The binder, an antibody Fv, covered two helical stretches of a bacterial HMA domain-containing protein, together with the adjoining loops and a little strand. This surface combined a small nonpolar patch with many polar and charged side chains.

Target sequence: MKKVHYDVSGLVNSESRTKLRNSLDKITGVQEVEVDINRGTVEVEFNEPATRQQIKICIENTGYDIKG

Starting Fv: VH: EVQLVQSGAEVKKPGESLKISCKGSGYDFTDYPIAWVRQMPGKGLEWMGMIFTDESETRYSPSFQGQVTISADKSITTAYLQWSSLKASDTAMYYCARITPIGGNDQDYWGQGTLVTVSS VL: DIVMTQTPLSSPVTLGQPASISCRSSQSVVDNKGYNALSWLQQRPGQPPRLLIYKASNRLSGVPDRFSGSGAGTDFTLKISRVEAEDVGVYYCMQLLQYPFTFGGGTKVEIK

All structures were modeled and all effects on binding estimated from them, with nothing tested by experiment. Numbering runs sequentially along each chain; binder residues are marked VH or VL, and all others belong to the target.

In the starting model, VH I102 lay against the nonpolar patch of I27, I57 and C58, and against Q54. The first two VH loops surrounded Q53, while salt bridges joined VH D31 to K56, VH E55 to R52 and VH R59 to E48. The first VL loop followed the target from D25 to Q31, and VL Y99 and VL F101 rested on P49. This design was the initial reference, the running best on which each step was built and against which it was judged.

In the VH G103P variant, the binder's predicted hold on the target was much stronger. The glycine, in CDR-H3, had only grazed K26. Proline settled against S23, I27 and C58, and its backbone formed a hydrogen bond with N61. Its ring probably filled open space over the nonpolar patch, and it may also have stiffened the loop. This variant became the reference.

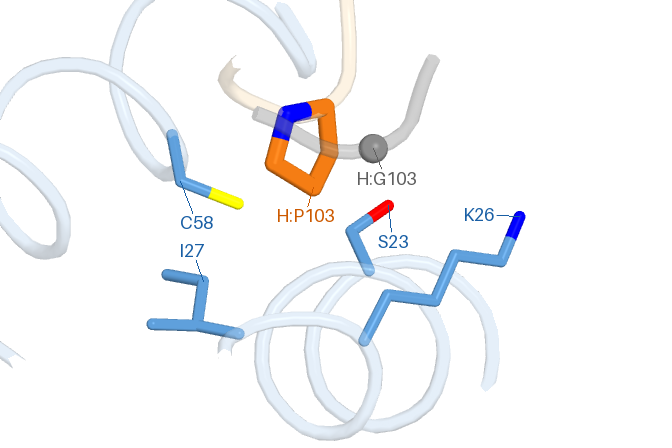
VH G103P is shown with the old side chain in gray, the new one in orange, and target S23, K26, I27 and C58 in blue. Here and below, any dashes link polar atoms that lie close in one sampled model; only those that persist from model to model count as bonds in the text.

As far as predicted binding went, VH T53S/E55G was detrimental. In CDR-H2, the threonine had hydrogen-bonded to Q53 and the glutamate had paired with R52, whereas neither smaller replacement kept a steady contact. VH T30, VH P33 and VH D54 lost their contacts with Q53 too. The network around that glutamine seemed to loosen as a whole, although the cost could not be divided between the changes. Neither was kept.

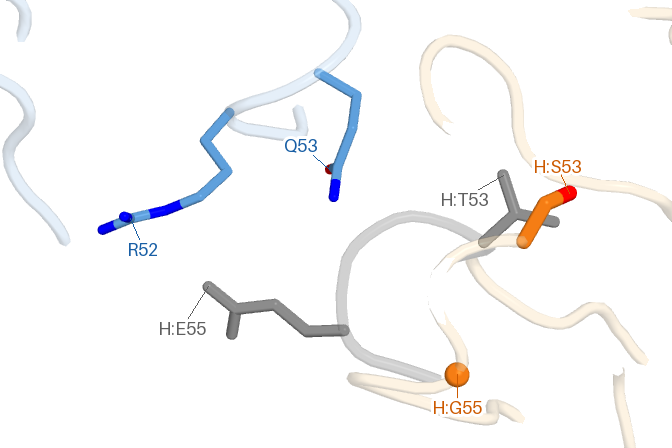
VH T53S/E55G is shown beside target R52 and Q53.

With VH T100Q, the binder was predicted to grip the target about as well as before. This CDR-H3 threonine had only skimmed Q54, and the longer glutamine skimmed both P49 and Q54. The extra reach produced no firm interaction, and the reference stood.

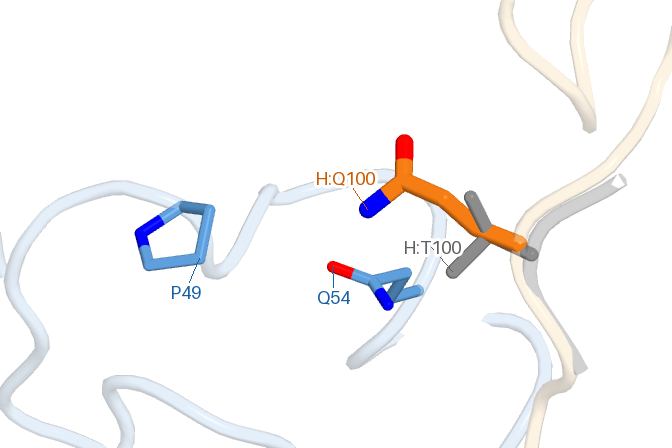
VH T100Q appears with target P49 and Q54.

With VH F52L/VL Y35F, the modeled association with the target seemed to improve. Leucine in CDR-H2 lay against T51 as the phenylalanine had, and the CDR-L1 ring stayed on K26 after losing its hydroxyl. These unchanged partners did not explain the gain. A better steric fit or less burial of a polar group was possible, but neither change was tested alone. Both were carried forward with VH G103P as the new reference.

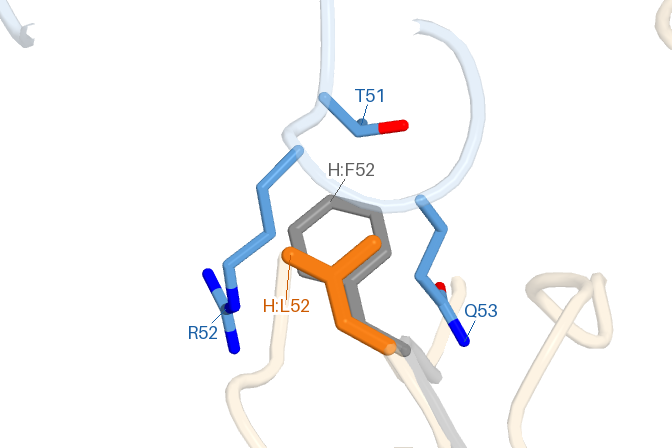
VH F52L is shown near target T51, R52 and Q53.

The next step was VL V30A, and predicted binding held. Neither valine nor alanine at this CDR-L1 position made a lasting contact with the target, so trimming the side chain removed nothing directly from the interface. The reference kept its valine.

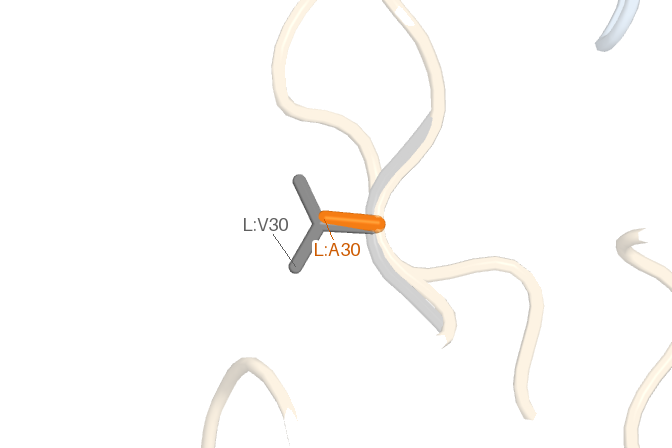
VL V30A is shown with no target residue near enough to draw.

In the VH P101L variant, the computed hold on the target was essentially unchanged. The CDR-H3 proline had no steady partner, and leucine only brushed Q54. Nearby, VH P103 lost its packing against I27 and C58 and its hydrogen bond to N61. That this cost so little suggested that the benefit of VH P103 did not rest on those contacts alone. The change was not adopted.

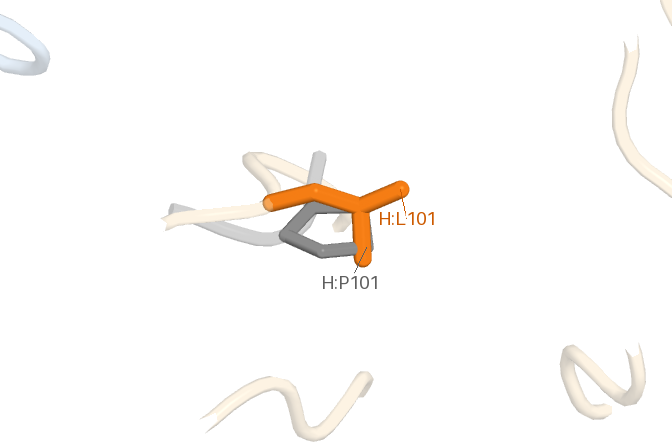
VH P101L is shown without target residues, none being close enough.

For predicted binding, VH D54H/E55Y was highly detrimental. Histidine stayed against Q53, as the aspartate had, while tyrosine traded the salt bridge to R52 for packing on R52 and Q53. The pair removed both negative charges from this part of CDR-H2, beside a target arginine, and aromatic contact apparently could not compensate. As in the earlier step that replaced VH E55, an accompanying change prevented a firm attribution. The reference was retained.

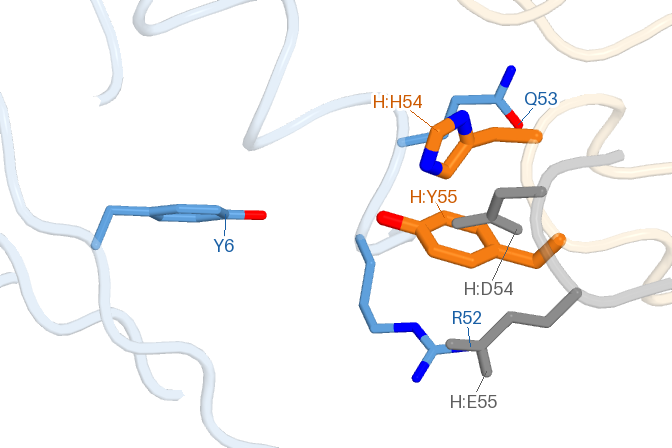
VH D54H/E55Y is drawn with target Y6, R52 and Q53.

With VH D31I/L52F, the binder was expected to grip the target far worse. The variant could not be placed on the target with confidence, so its contacts were unknown. In the reference, VH D31 in CDR-H1 paired with K56 and touched I57, despite the nearby negative charge of E60, and VH L52 lay on T51. Since earlier designs had accommodated VH F52, loss of the aspartate was the likelier cause, though this was an inference. Both changes were dropped.

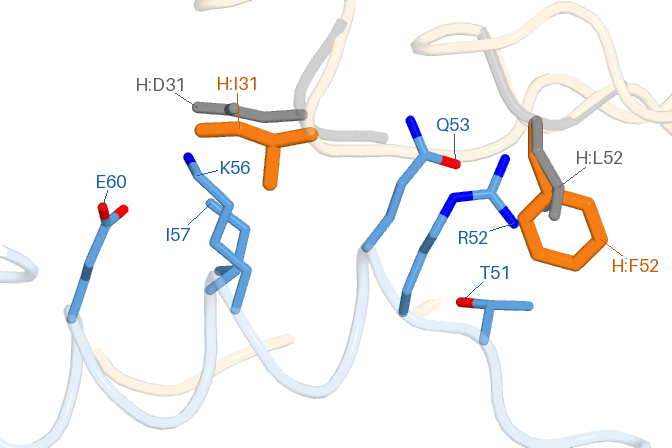
VH D31I/L52F is laid onto the earlier design's pose, with target T51, R52, Q53, K56, I57 and E60.

With VH I102L/VL N32T, the modeled association seemed to hold. Leucine in CDR-H3 kept Q54 and I57 but no longer reached C58, and VH P103 came away from I27. Threonine in CDR-L1 preserved the hydrogen bond to Q31 while giving up the one to the V30 backbone. Each replacement retained the chemical character of the original, which may explain the tolerance. The reference did not change.

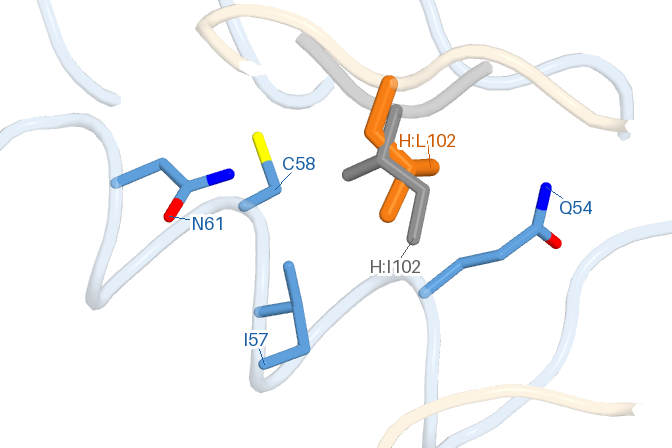
VH I102L is shown among target Q54, I57, C58 and N61.

Then came VH G104A/VL L96P, for which predicted binding worsened. Before and after, the CDR-H3 position was only in glancing contact with N61, and the CDR-L3 position with T28 and P49. VH P103 lost its contacts with I27 and N61, but similar losses had been tolerated before, so the contacts offered little explanation. Removing a glycine and adding a proline both restrict the backbone, and either might have disturbed a loop. The pair was set aside.

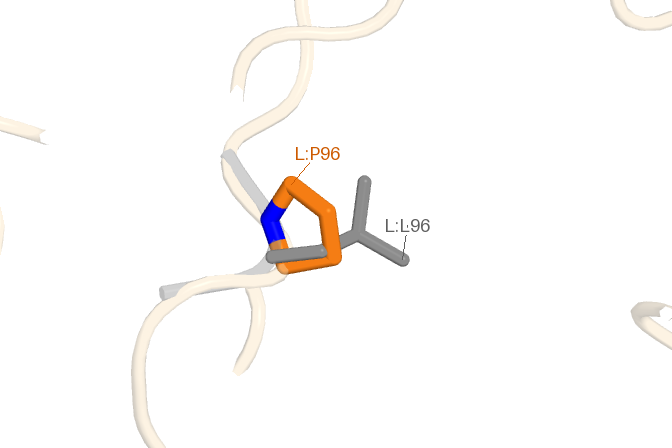
VL L96P is shown with no target residue within drawing range.

In the VL F101Y variant, the predicted hold on the target stayed about the same. Either ring at this CDR-L3 position rested on P49, a natural partner for an aromatic face. The added hydroxyl found no hydrogen bond on the target, and the reference kept phenylalanine.

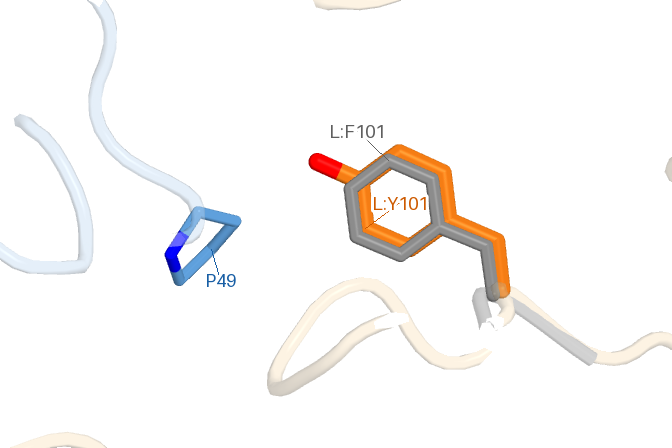
VL F101Y is drawn next to target P49.

As for computed binding, VL N32Y/A37R was severely detrimental. Modeling gave no reliable arrangement of the complex. In the reference, VL N32 hydrogen-bonded to Q31 and the V30 backbone, while VL A37 just reached T28. Both replacements were much bulkier and could have crowded CDR-L1 against this target loop, but this step alone could not separate them. Neither went forward.

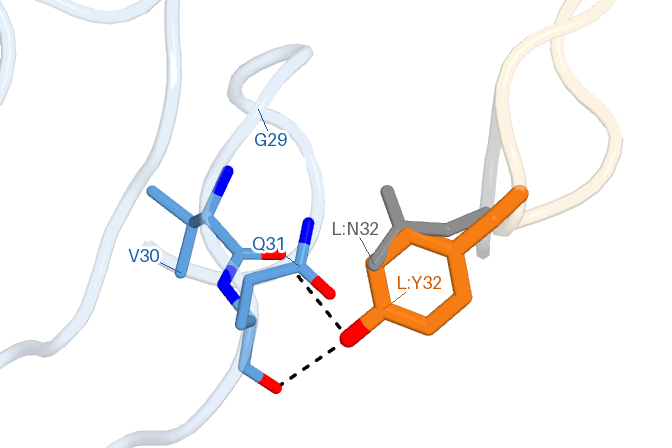
VL N32Y appears with target G29, V30 and Q31.

With VH N105H/VL N32Q, the binder's predicted grip was about the same. Histidine in CDR-H3 leaned on N61, which the asparagine had scarcely reached. Glutamine in CDR-L1 hydrogen-bonded to the backbone of I27, G29 and V30 and lay along T28 to Q31, though the hydrogen bond to Q31 was gone. VH T53 gained a backbone hydrogen bond to Q53 and VH T100 gained packing on Q54, while VH P103 lost its bond to N61. The richer set of contacts brought no clear advantage, and the reference remained.

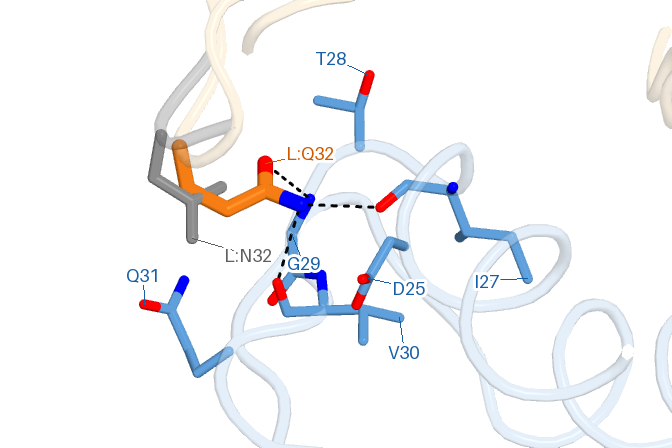
VL N32Q is shown alongside target D25, I27, T28, G29, V30 and Q31.

With VL A37R alone, the modeled association seemed to deteriorate sharply. Arginine packed against T28 and hydrogen-bonded to it, where alanine had hardly touched, and VL N32 and VL K33 gained contacts with G29 and V30, respectively. Across the interface, however, the reference's salt bridges from VH D31 to K56 and from VH E57 to K2 disappeared, as did the packing of VH R59 on E48. The long side chain may have levered the target away from VH. The change was rejected, and it could have accounted for the earlier VL N32Y/A37R result, leaving the tyrosine's effect unknown.

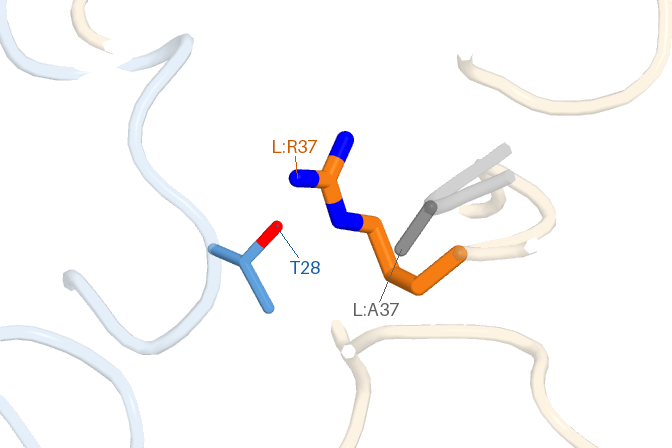
VL A37R is drawn beside target T28.

In terms of predicted binding, VH D54Y/P103T was detrimental. Tyrosine in CDR-H2 kept the contact with Q53 and added one with R52. Threonine in CDR-H3 made no steady contact, whereas the reference's proline had fitted against S23, K26, I27 and C58 and bonded to N61. VH I102 also left I57, and VH E57 parted from K2. Loss of the proline was a plausible cause given the first step, although removing the aspartate's charge may have contributed. The reference was kept.

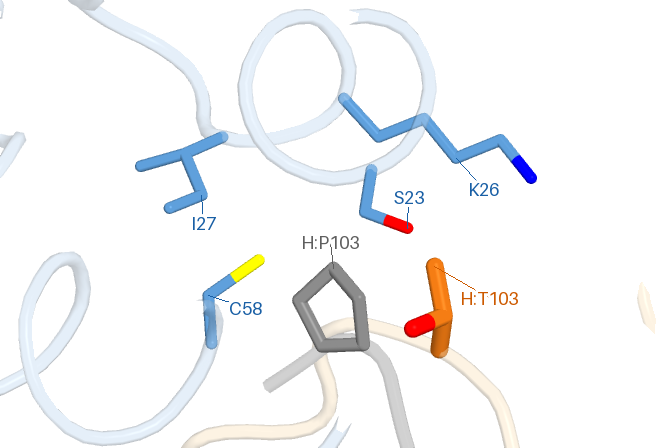
VH P103T is shown with target S23, K26, I27 and C58.

In the VL K33F/K55Q variant, the predicted hold on the target was much weaker. VL K33 in CDR-L1 had lain against D25, formed a salt bridge with it and hydrogen-bonded to the Q31 backbone; phenylalanine merely brushed T62. VL K55 in CDR-L2 had bonded to the K26 backbone, and glutamine found no steady partner. VH L52 gained contact with Q53, but VH I102 lost C58, VH P103 lost its bond to N61 and VL N32 lost its bond to V30. The lysines had probably helped position the Fv, since their charged tips suit both a carboxylate and backbone carbonyls, but their separate roles were unresolved. The variant was discarded.

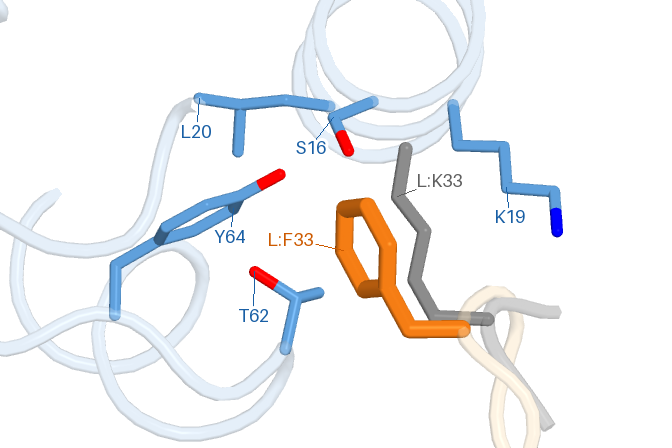
VL K33F is shown with the old binder laid onto the new pose, near target S16, K19, L20, T62 and Y64.

The best design overall was VH F52L/VH G103P/VL Y35F, which had a confidently modeled interface and was predicted to bind far better than the starting Fv.

Final Fv: VH: EVQLVQSGAEVKKPGESLKISCKGSGYDFTDYPIAWVRQMPGKGLEWMGMILTDESETRYSPSFQGQVTISADKSITTAYLQWSSLKASDTAMYYCARITPIPGNDQDYWGQGTLVTVSS VL: DIVMTQTPLSSPVTLGQPASISCRSSQSVVDNKGFNALSWLQQRPGQPPRLLIYKASNRLSGVPDRFSGSGAGTDFTLKISRVEAEDVGVYYCMQLLQYPFTFGGGTKVEIK

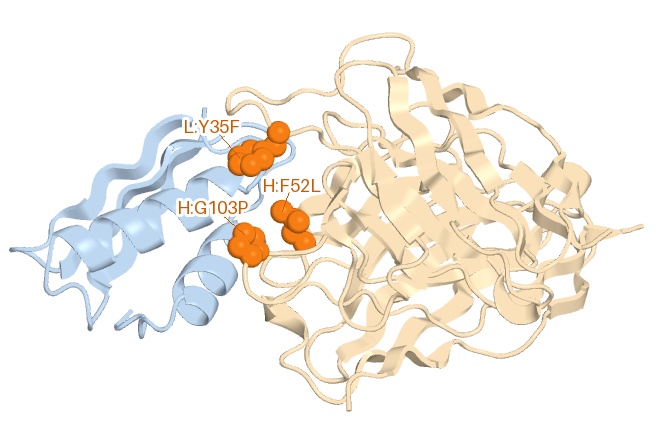
The whole final complex is shown with the target in pale blue, the binder in pale orange and the side chains changed from the start as orange spheres.

The predictions favored compact nonpolar side chains in CDR-H3 over the patch formed by I27, I57 and C58. Proline at VH 103 gave the only gain traced to a single change, and isoleucine or leucine served beside it at VH 102. Leucine at VH 52 on T51 and phenylalanine at VL 35 on K26 were favored as a pair. Aromatic rings at VL 99 and VL 101 covered P49, and VL 32 accepted asparagine, threonine or glutamine as a hydrogen-bonding partner for the target around Q31.

Around this center, the favored designs kept VH T53 bonded to Q53, acidic VH D31 and VH E55 facing K56 and R52, and basic VL K33 and VL K55 facing D25 and the K26 backbone, although the evidence for each came from paired changes. The predictions argued against trading those charges for neutral or aromatic side chains, against combining VH G104A with VL L96P, and most directly against arginine in place of the small VL A37, where new local contacts came with the loss of salt bridges elsewhere.